Mutations in a nanobody directed at a transthyretin-related domain

Target, a TransThyretin-Related family domain from Caenorhabditis elegans: MTSWTFNFSTFAFLLILPITEGTTKFEFHGQLFCEKDNFNYQITIYEDDIYIDDKISHLPSVLSSSPHLYSATAIDNWDGFWNNFYDLYMIVTHNCTSNGKNKILTVSLGQYPVKDGDISSERNIFVNNAGIDTGDVIA

Starting nanobody: DVQLQASGGGSVQAGGSLRLSCVASQNISYFPVLGWYRQVPGSQRERVALILQDEIKYAGSVEGRFTISRDNAKNSIYLQMNNLKPEDSAVYYCRARRLDEYWGQGTQVTVSS

Predicted structure:
């Protein structure tokens, strides 16, 4: 009949919430499936938001060779707690196409927590003739 | 340079419908990101609906009531707004983005009780 008193001491320990600023670092990696031995790509990562989406990474153009392994990083600095989750997507501009012209492929990356530290995710992407025409050429 | 011309706004009673149109001066098939945003005075412009290549996303407050679509042959994007509510009153802006982004001039939607 004394278990009631033990509960009060544990509740006082849980009252502290950190008010922090921090950095979330993303690393997306995997394979780009392309039938060509070589092709060019460029990756840009966006945060999809209830406002205007933010570009959080604009990576340099890459000449990729089989087996087309990639690593795409993004860094976001935040302060306080306005949104508990990121909703991310990437745009892959590439010339892994039958006619050699560029296409823009959009890939949903899903949701991730807003936290200080590193988040790593594997994403294998079918690039072969994928996406929509750009009208431009990747260098 | 791309110019976007928004139209189709107006005044309606709650429960009514409107269809917004946005005509582009160039081929919209080159734009992986097409959308509609809205703004009330004193607030940030907020996303209403987005076409992200093959994916369509809606704000939670409009899902099931609004439908975004496009017609590449007419270089146009549309927002069909059904079951309108007073809180949908805003200036609505269309957007097209690839590397650079472009905005329409806005069209006013006013929903009365």
């Amino acid at each position: 009949m004394t278990s009631w008193t033990f509960n009060f001491s544990t509740f006082a320990f849980l009252l502290i919430l950190p008010i922090t600023e921090g950095t979330t670092k993303f690393e997306f990696h995997g394979q780009l499936f392309c039938e060509k031995d070589n092709f060019n790509y460029q990756i840009t990562i966006y945060e999809d938001d209830i406002y205007i989406d933010d570009k959080i990474s604009h990576l340099p153009s890459v000449l990729s060779s089989s087996p087309h392994l990639y690593s795409a990083t993004a860094i976001d600095n935040w302060d306080g707690f306005w949104n508990n989750f990121y909703d991310l997507y990437m745009i892959v501009t590439h010339n892994c196409t039958s006619n050699g012209k560029n296409k823009i492929l959009t890939v949903s990356l899903g949701q991730y927590p807003v936290k200080d530290g590193d988040i790593s995710s594997e994403r294998n992407i079918f690039v072969n003739n994928a996406g929509i025409d750009t009208g431009d050429v990747i260098a | 340079d791309v110019q976007l011309q928004a139209s189709g706004g107006g005044s309606v009673q709650a429960g009514g419908s409107l269809r917004l149109s946005c005509v582009a001066s160039q081929n919209i098939s080159y734009f992986p990101v097409l959308g509609w945003y809205r703004q009330v005075p004193g607030s940030q412009r907020e996303r209403v609906a987005l076409i992200l290549q093959d994916e369509i996303k809606y704000a939670g407050s409009v899902e099931g009531r609004f439908t975004i679509s496009r017609d590449n042959a007419k270089n146009s994007i549309y927002l069909q707004m059904n079951n309108l509510k007073p809180e949908d009153s805003a200036v609505y802006y269309c957007r097209a983005r690839r590397l650079d982004e472009y905005w329409g001039q806005g069209t006013q939607v006013t929903v009365s009780s």

The site spans target strands bearing Tyr46, Tyr89, Ile91, Ile104 and Thr106, together with loops that carry the acidic Asp48, Asp53, Asp133 and Asp136. Numbering is sequential along each chain, not by an antibody scheme. All structures and binding outcomes are computed rather than measured. Each design modifies the incumbent, the best nanobody so far.

The first design changes glutamate 55 to aspartate in CDR2 and arginine 97 to aspartate in CDR3, and is predicted to bind worse than the starting nanobody. One mutation shortens an acidic side chain and the other reverses a charge. Neither nanobody can be placed reliably on the target, so contacts offer no explanation.

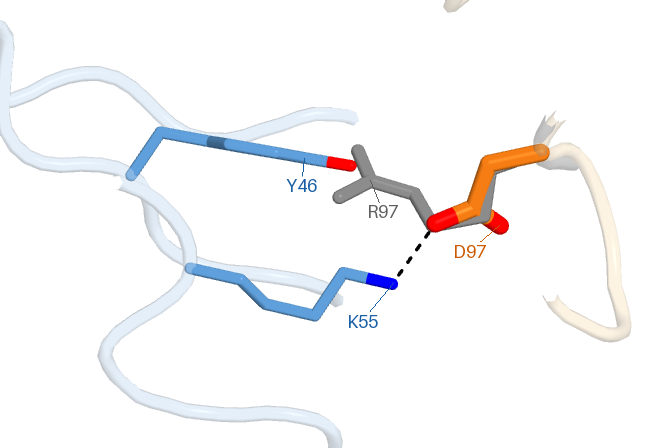
Arginine 97 to aspartate near target Tyr46 and Lys55, with the old binder laid onto the new pose, the old side chain gray, the new one orange and target residues blue. Throughout, dashed lines are the polar contacts of just the one model drawn; the discussion ignores those that don't recur across predictions.

With proline 32 to glycine in CDR1, plus arginine 97 to asparagine and arginine 98 to serine in CDR3, the modelled interaction loses strength against the incumbent. The mutations loosen the backbone and remove two positive charges, which might suit an acidic site poorly, but the binding geometry remains uncertain.

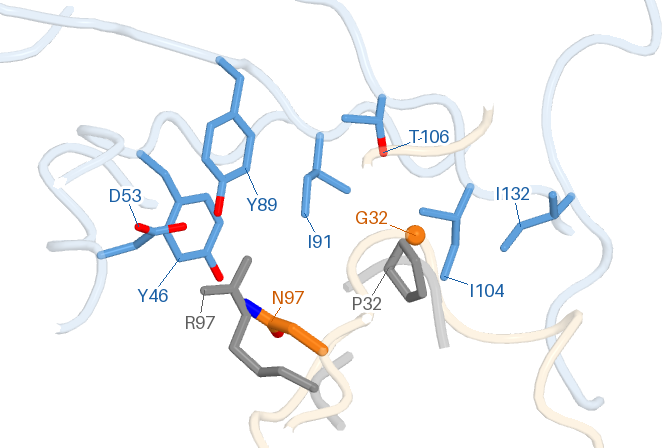
Arginine 97 to asparagine and proline 32 to glycine, with target Tyr46, Asp53, Tyr89 and Ile104.

For phenylalanine 31 to methionine in CDR1 with arginine 97 to methionine, the predicted affinity declines. Flexible, nonpolar chains replace an aromatic ring and a positive charge. There is no dependable structure to show which matters.

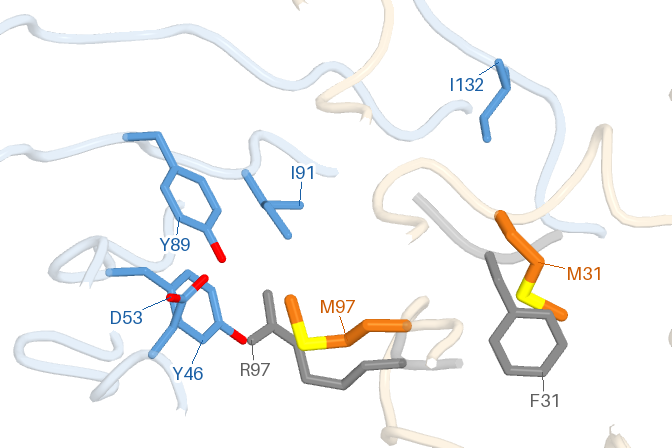
Arginine 97 to methionine and phenylalanine 31 to methionine, with target Tyr46, Tyr89 and Ile132.

Computed binding strength for phenylalanine 31 to isoleucine with glutamine 53 to glutamate, in CDR2, seems lower than for the incumbent. An added negative charge could be unwelcome near the target's aspartates, although the placement is again unresolved. The starting nanobody remains the incumbent.

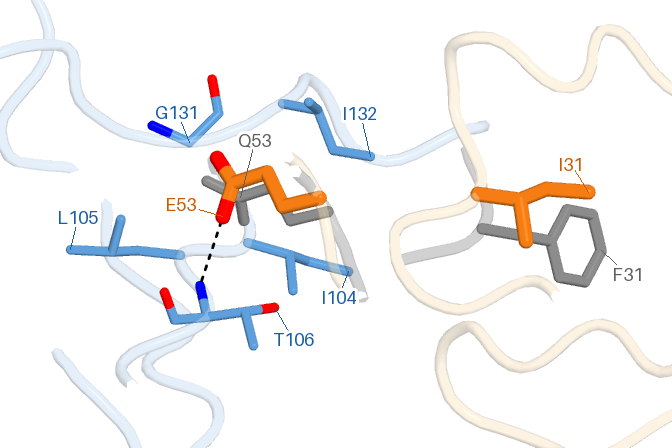
Glutamine 53 to glutamate and phenylalanine 31 to isoleucine, with target Ile104, Leu105, Thr106 and Ile132.

Per the model, binding after arginine 98 to lysine and leucine 99 to isoleucine, both in CDR3, moves sharply upward. The nanobody now takes a well-defined position. Its Lys98 forms a salt bridge with target Asp136, hydrogen-bonds to the backbone of Thr134 and rests against Val137, while its Ile99 only grazes target Gln42, Tyr46 and Thr93. Both mutations preserve chemical class, which suggests that reach and shape matter here, but their effects cannot be separated. Both are carried forward.

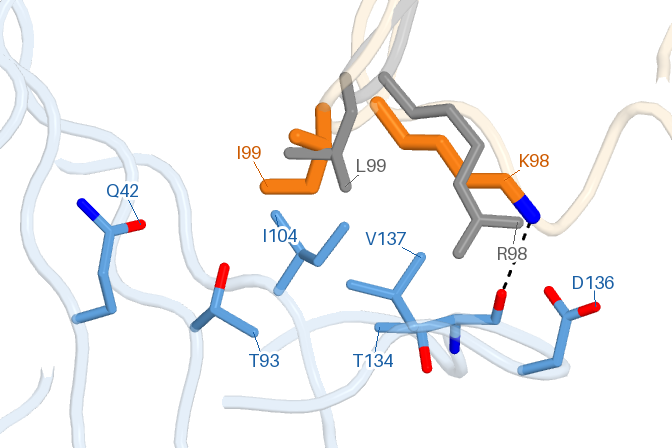
Arginine 98 to lysine and leucine 99 to isoleucine, with target Gln42, Thr93, Thr134, Asp136 and Val137.

Versus this incumbent, valine 33 to phenylalanine in CDR1 with arginine 97 to histidine is predicted to bind far worse. Binder Val33 lightly touches target Tyr89, and binder Arg97 lies against target Tyr46, pairs with Asp53 and hydrogen-bonds to Tyr89. The mutant has no reliable placement. The shorter, mostly neutral histidine probably cannot keep the salt bridge, and phenylalanine may crowd the strands.

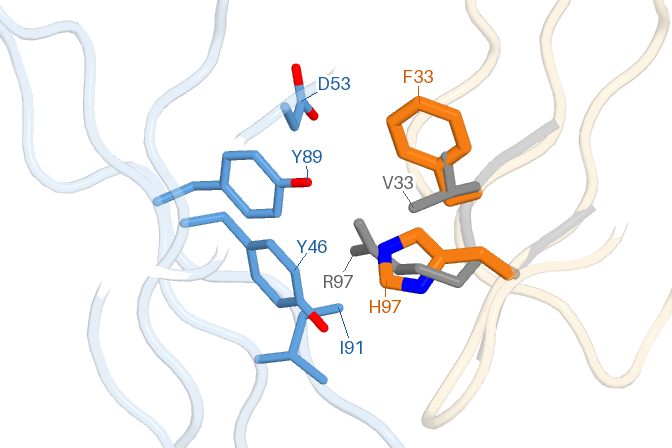
Arginine 97 to histidine and valine 33 to phenylalanine, with target Tyr46, Asp53, Tyr89 and Ile91.

With serine 29 to glycine in CDR1 and leucine 52 to isoleucine in CDR2, the modelled interaction loses much of its strength. In the incumbent, Ser29 skims target Ile132 and Asp133, and Leu52 sits against target Tyr89 and Thr106. Afterward the geometry is uncertain. Extra loop flexibility or branching closer to the backbone could be responsible.

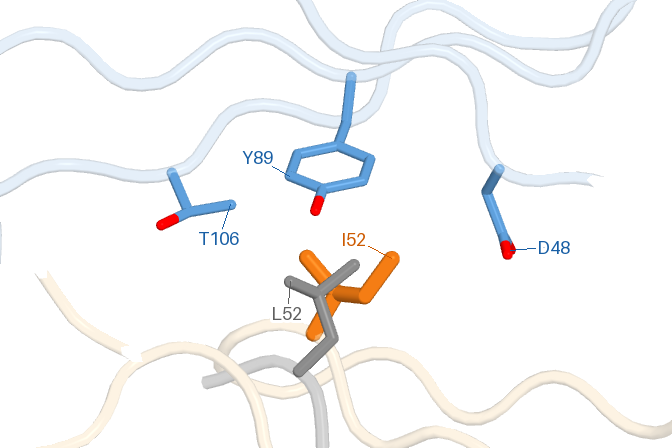
Leucine 52 to isoleucine, with target Asp48, Tyr89 and Thr106.

For tyrosine 30 to glycine in CDR1 with leucine 52 to arginine, the predicted affinity improves. Binder Arg52 keeps leucine's contacts with target Tyr89 and Thr106 and adds a salt bridge to Asp48, as suits a long chain with a charged tip. Binder Gly30 gives up tyrosine's packing along target Asp133 to Gly135 and makes only faint contacts, while binder Lys98 gains another hydrogen bond to target Thr134. The new polar bonds plausibly outweigh the lost packing. Both mutations enter the incumbent.

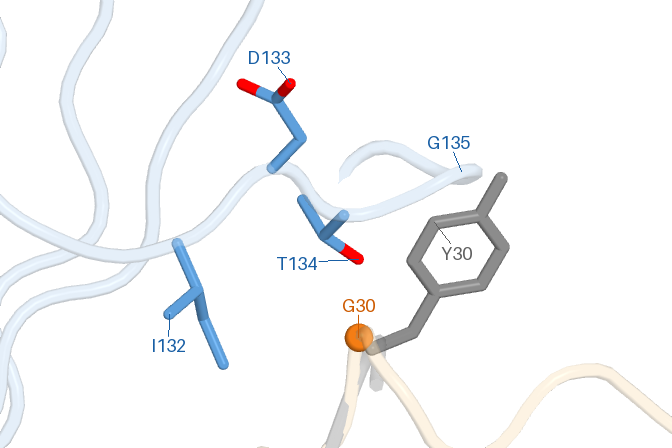
Tyrosine 30 to glycine, with target Ile132, Asp133, Thr134 and Gly135.

Computed binding strength for arginine 52 to asparagine with arginine 97 to methionine seems far lower than for the incumbent. Binder Asn52 hydrogen-bonds to target Thr106 but loses Asp48 and Tyr89. Binder Met97 retains target Tyr46 but loses Asp53 and Tyr89. Some contacts form elsewhere and others disappear, but removing two salt bridges at once is a likely cause.

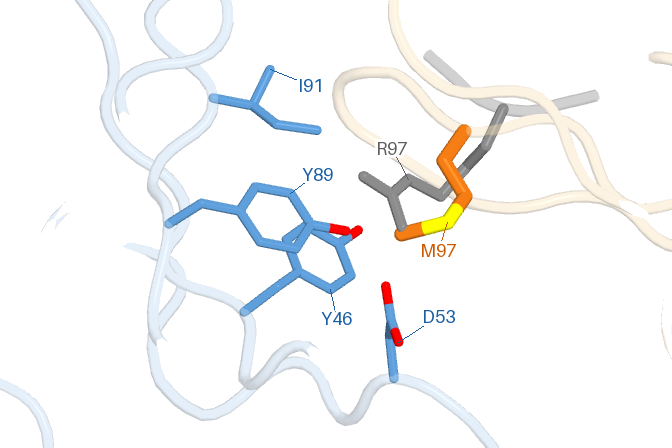
Arginine 97 to methionine, with target Tyr46, Asp53, Tyr89 and Ile91.

Per the model, binding after proline 32 to isoleucine and lysine 57 to arginine, in CDR2, moves steeply downward. Binder residue 57 pairs with target Asp48 and Asp87 either way, while residue 32 keeps target Ile104 and trades Ile132 for Ile91. Larger changes appear in CDR3, where Lys98 loses a hydrogen bond to target Thr134 and its bridge to Asp136, and Ile99 loses a backbone hydrogen bond to target Tyr46. Proline's rigidity may help keep the loops in register.

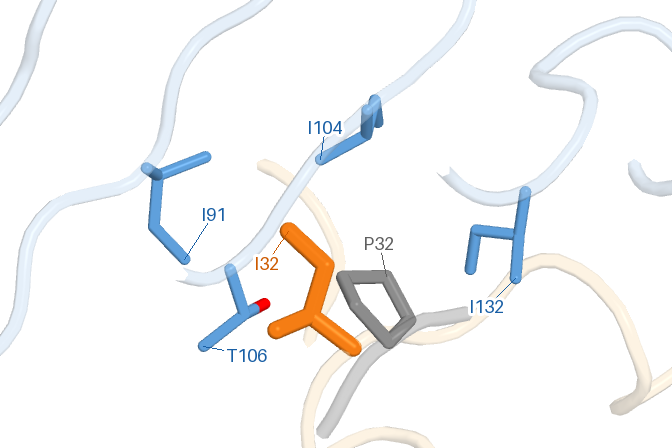
Proline 32 to isoleucine, with target Ile91, Ile104, Thr106 and Ile132.

Versus the incumbent, proline 32 to leucine with arginine 97 to methionine is expected to bind far worse. Binder Leu32 adds target Ile91 to proline's contacts, but binder Met97 gives up arginine's interactions and merely brushes target Tyr89 and Ile91. The same three CDR3 bonds vanish as in the preceding design. This points toward the loss of proline, although neither design isolates it.

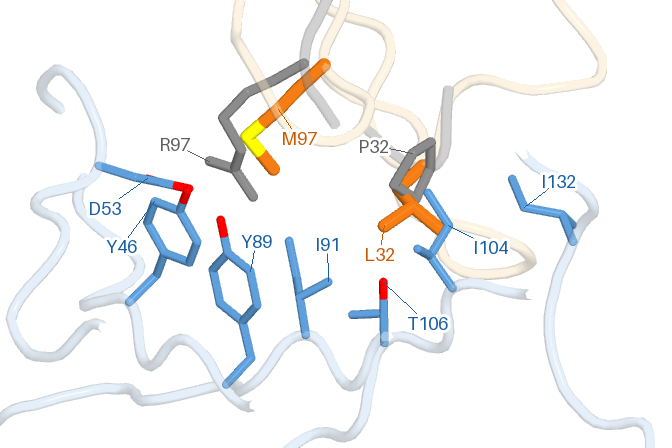
Proline 32 to leucine and arginine 97 to methionine, with target Tyr46, Asp53, Tyr89, Ile91 and Ile104.

With leucine 50 to valine in CDR2 and arginine 95 to valine in CDR3, the modelled interaction weakens relative to the incumbent. Binder Leu50 just reaches target Asp48, and binder Arg95 just reaches target Ile52 and Asp53, whereas neither valine keeps a lasting contact. Packing shifts elsewhere, and binder Lys98 loses a hydrogen bond to target Thr134, so the cost may be indirect.

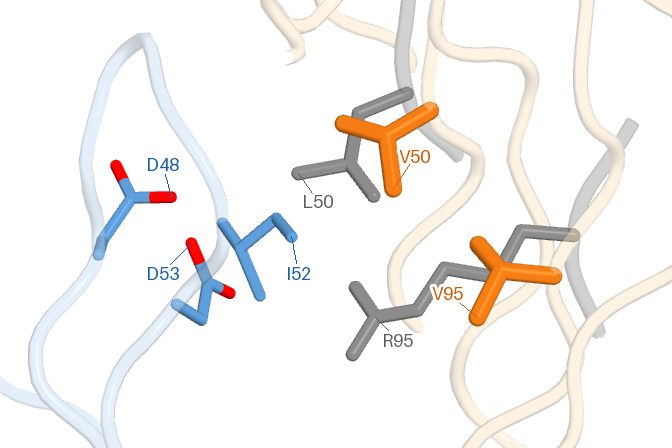
Arginine 95 to valine and leucine 50 to valine, with target Asp48, Ile52 and Asp53.

For lysine 98 to arginine with isoleucine 99 to leucine, which restores the starting CDR3, the predicted affinity declines greatly. Binder Arg98 still pairs with target Asp136 but lacks the hydrogen bond to Thr134. Binder Leu99 meets target Ile138 instead of Ile91 and loses the backbone bond to Tyr46. Charge and hydrophobicity alone thus appear insufficient for this pair.

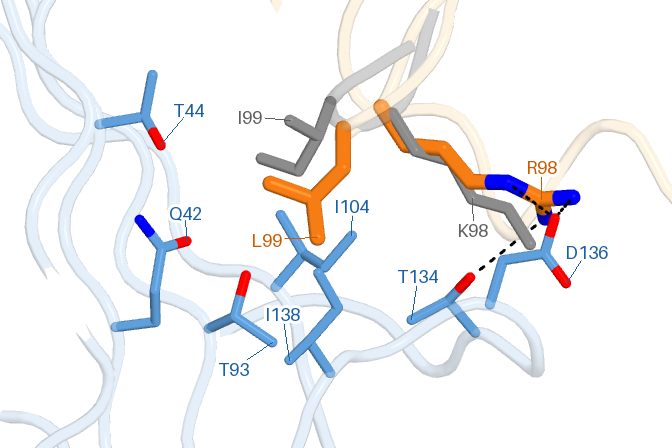
Isoleucine 99 to leucine and lysine 98 to arginine, with target Thr44, Thr134, Asp136 and Ile138.

Computed binding strength for glycine 30 to leucine with arginine 52 to tyrosine seems far below the incumbent's. No trustworthy placement remains. Tyrosine cannot reproduce arginine's salt bridge to target Asp48, and leucine adds bulk where glycine skirts target Ile104 and Ile132 to Thr134. An earlier incumbent accommodates tyrosine at position 30, however, so bulk there is a weak explanation.

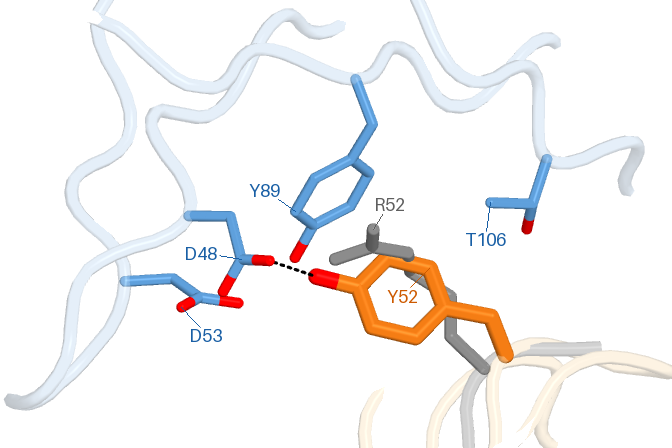
Arginine 52 to tyrosine, with target Asp48, Asp53, Tyr89 and Thr106.

Per the model, binding after valine 33 to isoleucine, arginine 97 to methionine and, also in CDR3, glutamate 101 to proline moves strongly upward. Where valine only grazes target Tyr89 and Ile91, binder Ile33 packs against both and against Thr106, which binder Pro32 now also reaches. Binder Met97 keeps target Tyr46 while giving up Asp53 and Tyr89. Binder residue 101 swaps a faint contact with target Ile52 for one with Tyr46, and proline may stiffen the loop while removing a negative charge near acidic residues. Methionine 97 also occurs in three losing designs, so it may depend on its partners or simply be tolerated. All three mutations are carried forward.

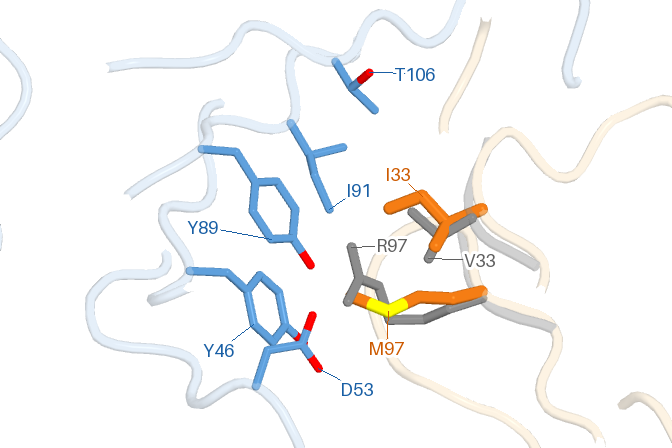
Arginine 97 to methionine and valine 33 to isoleucine, with target Tyr46, Asp53, Tyr89, Ile91 and Thr106.

Versus the new incumbent, arginine 52 to serine with lysine 98 to threonine is predicted to bind far worse. These short, neutral side chains cannot replace the salt bridges to target Asp48 and Asp136. Losing both anchors probably explains why the nanobody no longer settles into a clear position.

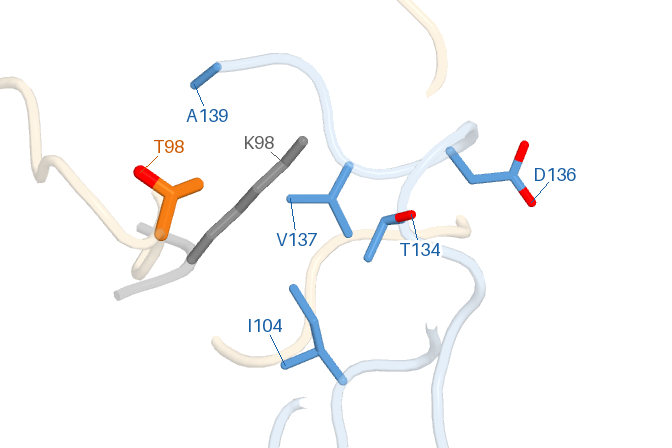
Lysine 98 to threonine, with target Thr134, Asp136 and Val137.

The best design overall is the fifteenth, which is predicted to bind far better than the start and has a confidently modelled interface. It differs from the start by Gly30, Ile33, Arg52, Met97, Lys98, Ile99 and Pro101.

Final nanobody: DVQLQASGGGSVQAGGSLRLSCVASQNISGFPILGWYRQVPGSQRERVALIRQDEIKYAGSVEGRFTISRDNAKNSIYLQMNNLKPEDSAVYYCRAMKIDPYWGQGTQVTVSS

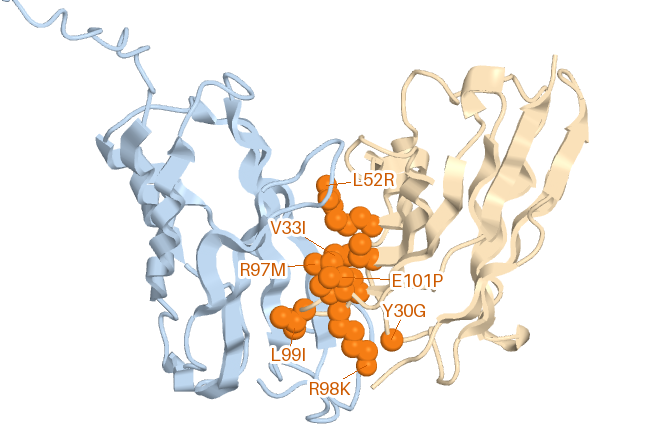
The final complex, with the target pale blue, the binder pale orange and side chains that differ from the start as orange spheres.

The predictions favor a binder that covers the target's strands with fitted nonpolar side chains and meets its acidic loops with long, positive ones. Binder Pro32 and Ile33 together cover target Tyr89, Ile91, Ile104, Thr106 and Ile132. Binder Met97 lies on target Tyr46, which also hydrogen-bonds to the backbone of binder Ile99, whose side chain meets target Thr44 and Ile91. The main charged anchors appear to be binder Arg52 at target Asp48 and binder Lys98 at target Asp136 and Thr134.

Around them, binder Lys57, Arg95 and Asp100 pair with target Asp48, Asp53 and Lys55, respectively, and binder Gln53 hydrogen-bonds to target Thr106. Framework residues Tyr37, Gln44, Glu46, Arg47 and Trp103, none of them varied, contact the target loop from Asp48 to Ile52. Every design combines mutations, so rules for single positions are inferences. With that limit, the predictions disfavor replacing binder Pro32, placing an aromatic ring at 33, removing the positive charge at 52 or 98, shrinking 50 and 95 together, and treating arginine and leucine as equivalents of Lys98 and Ile99.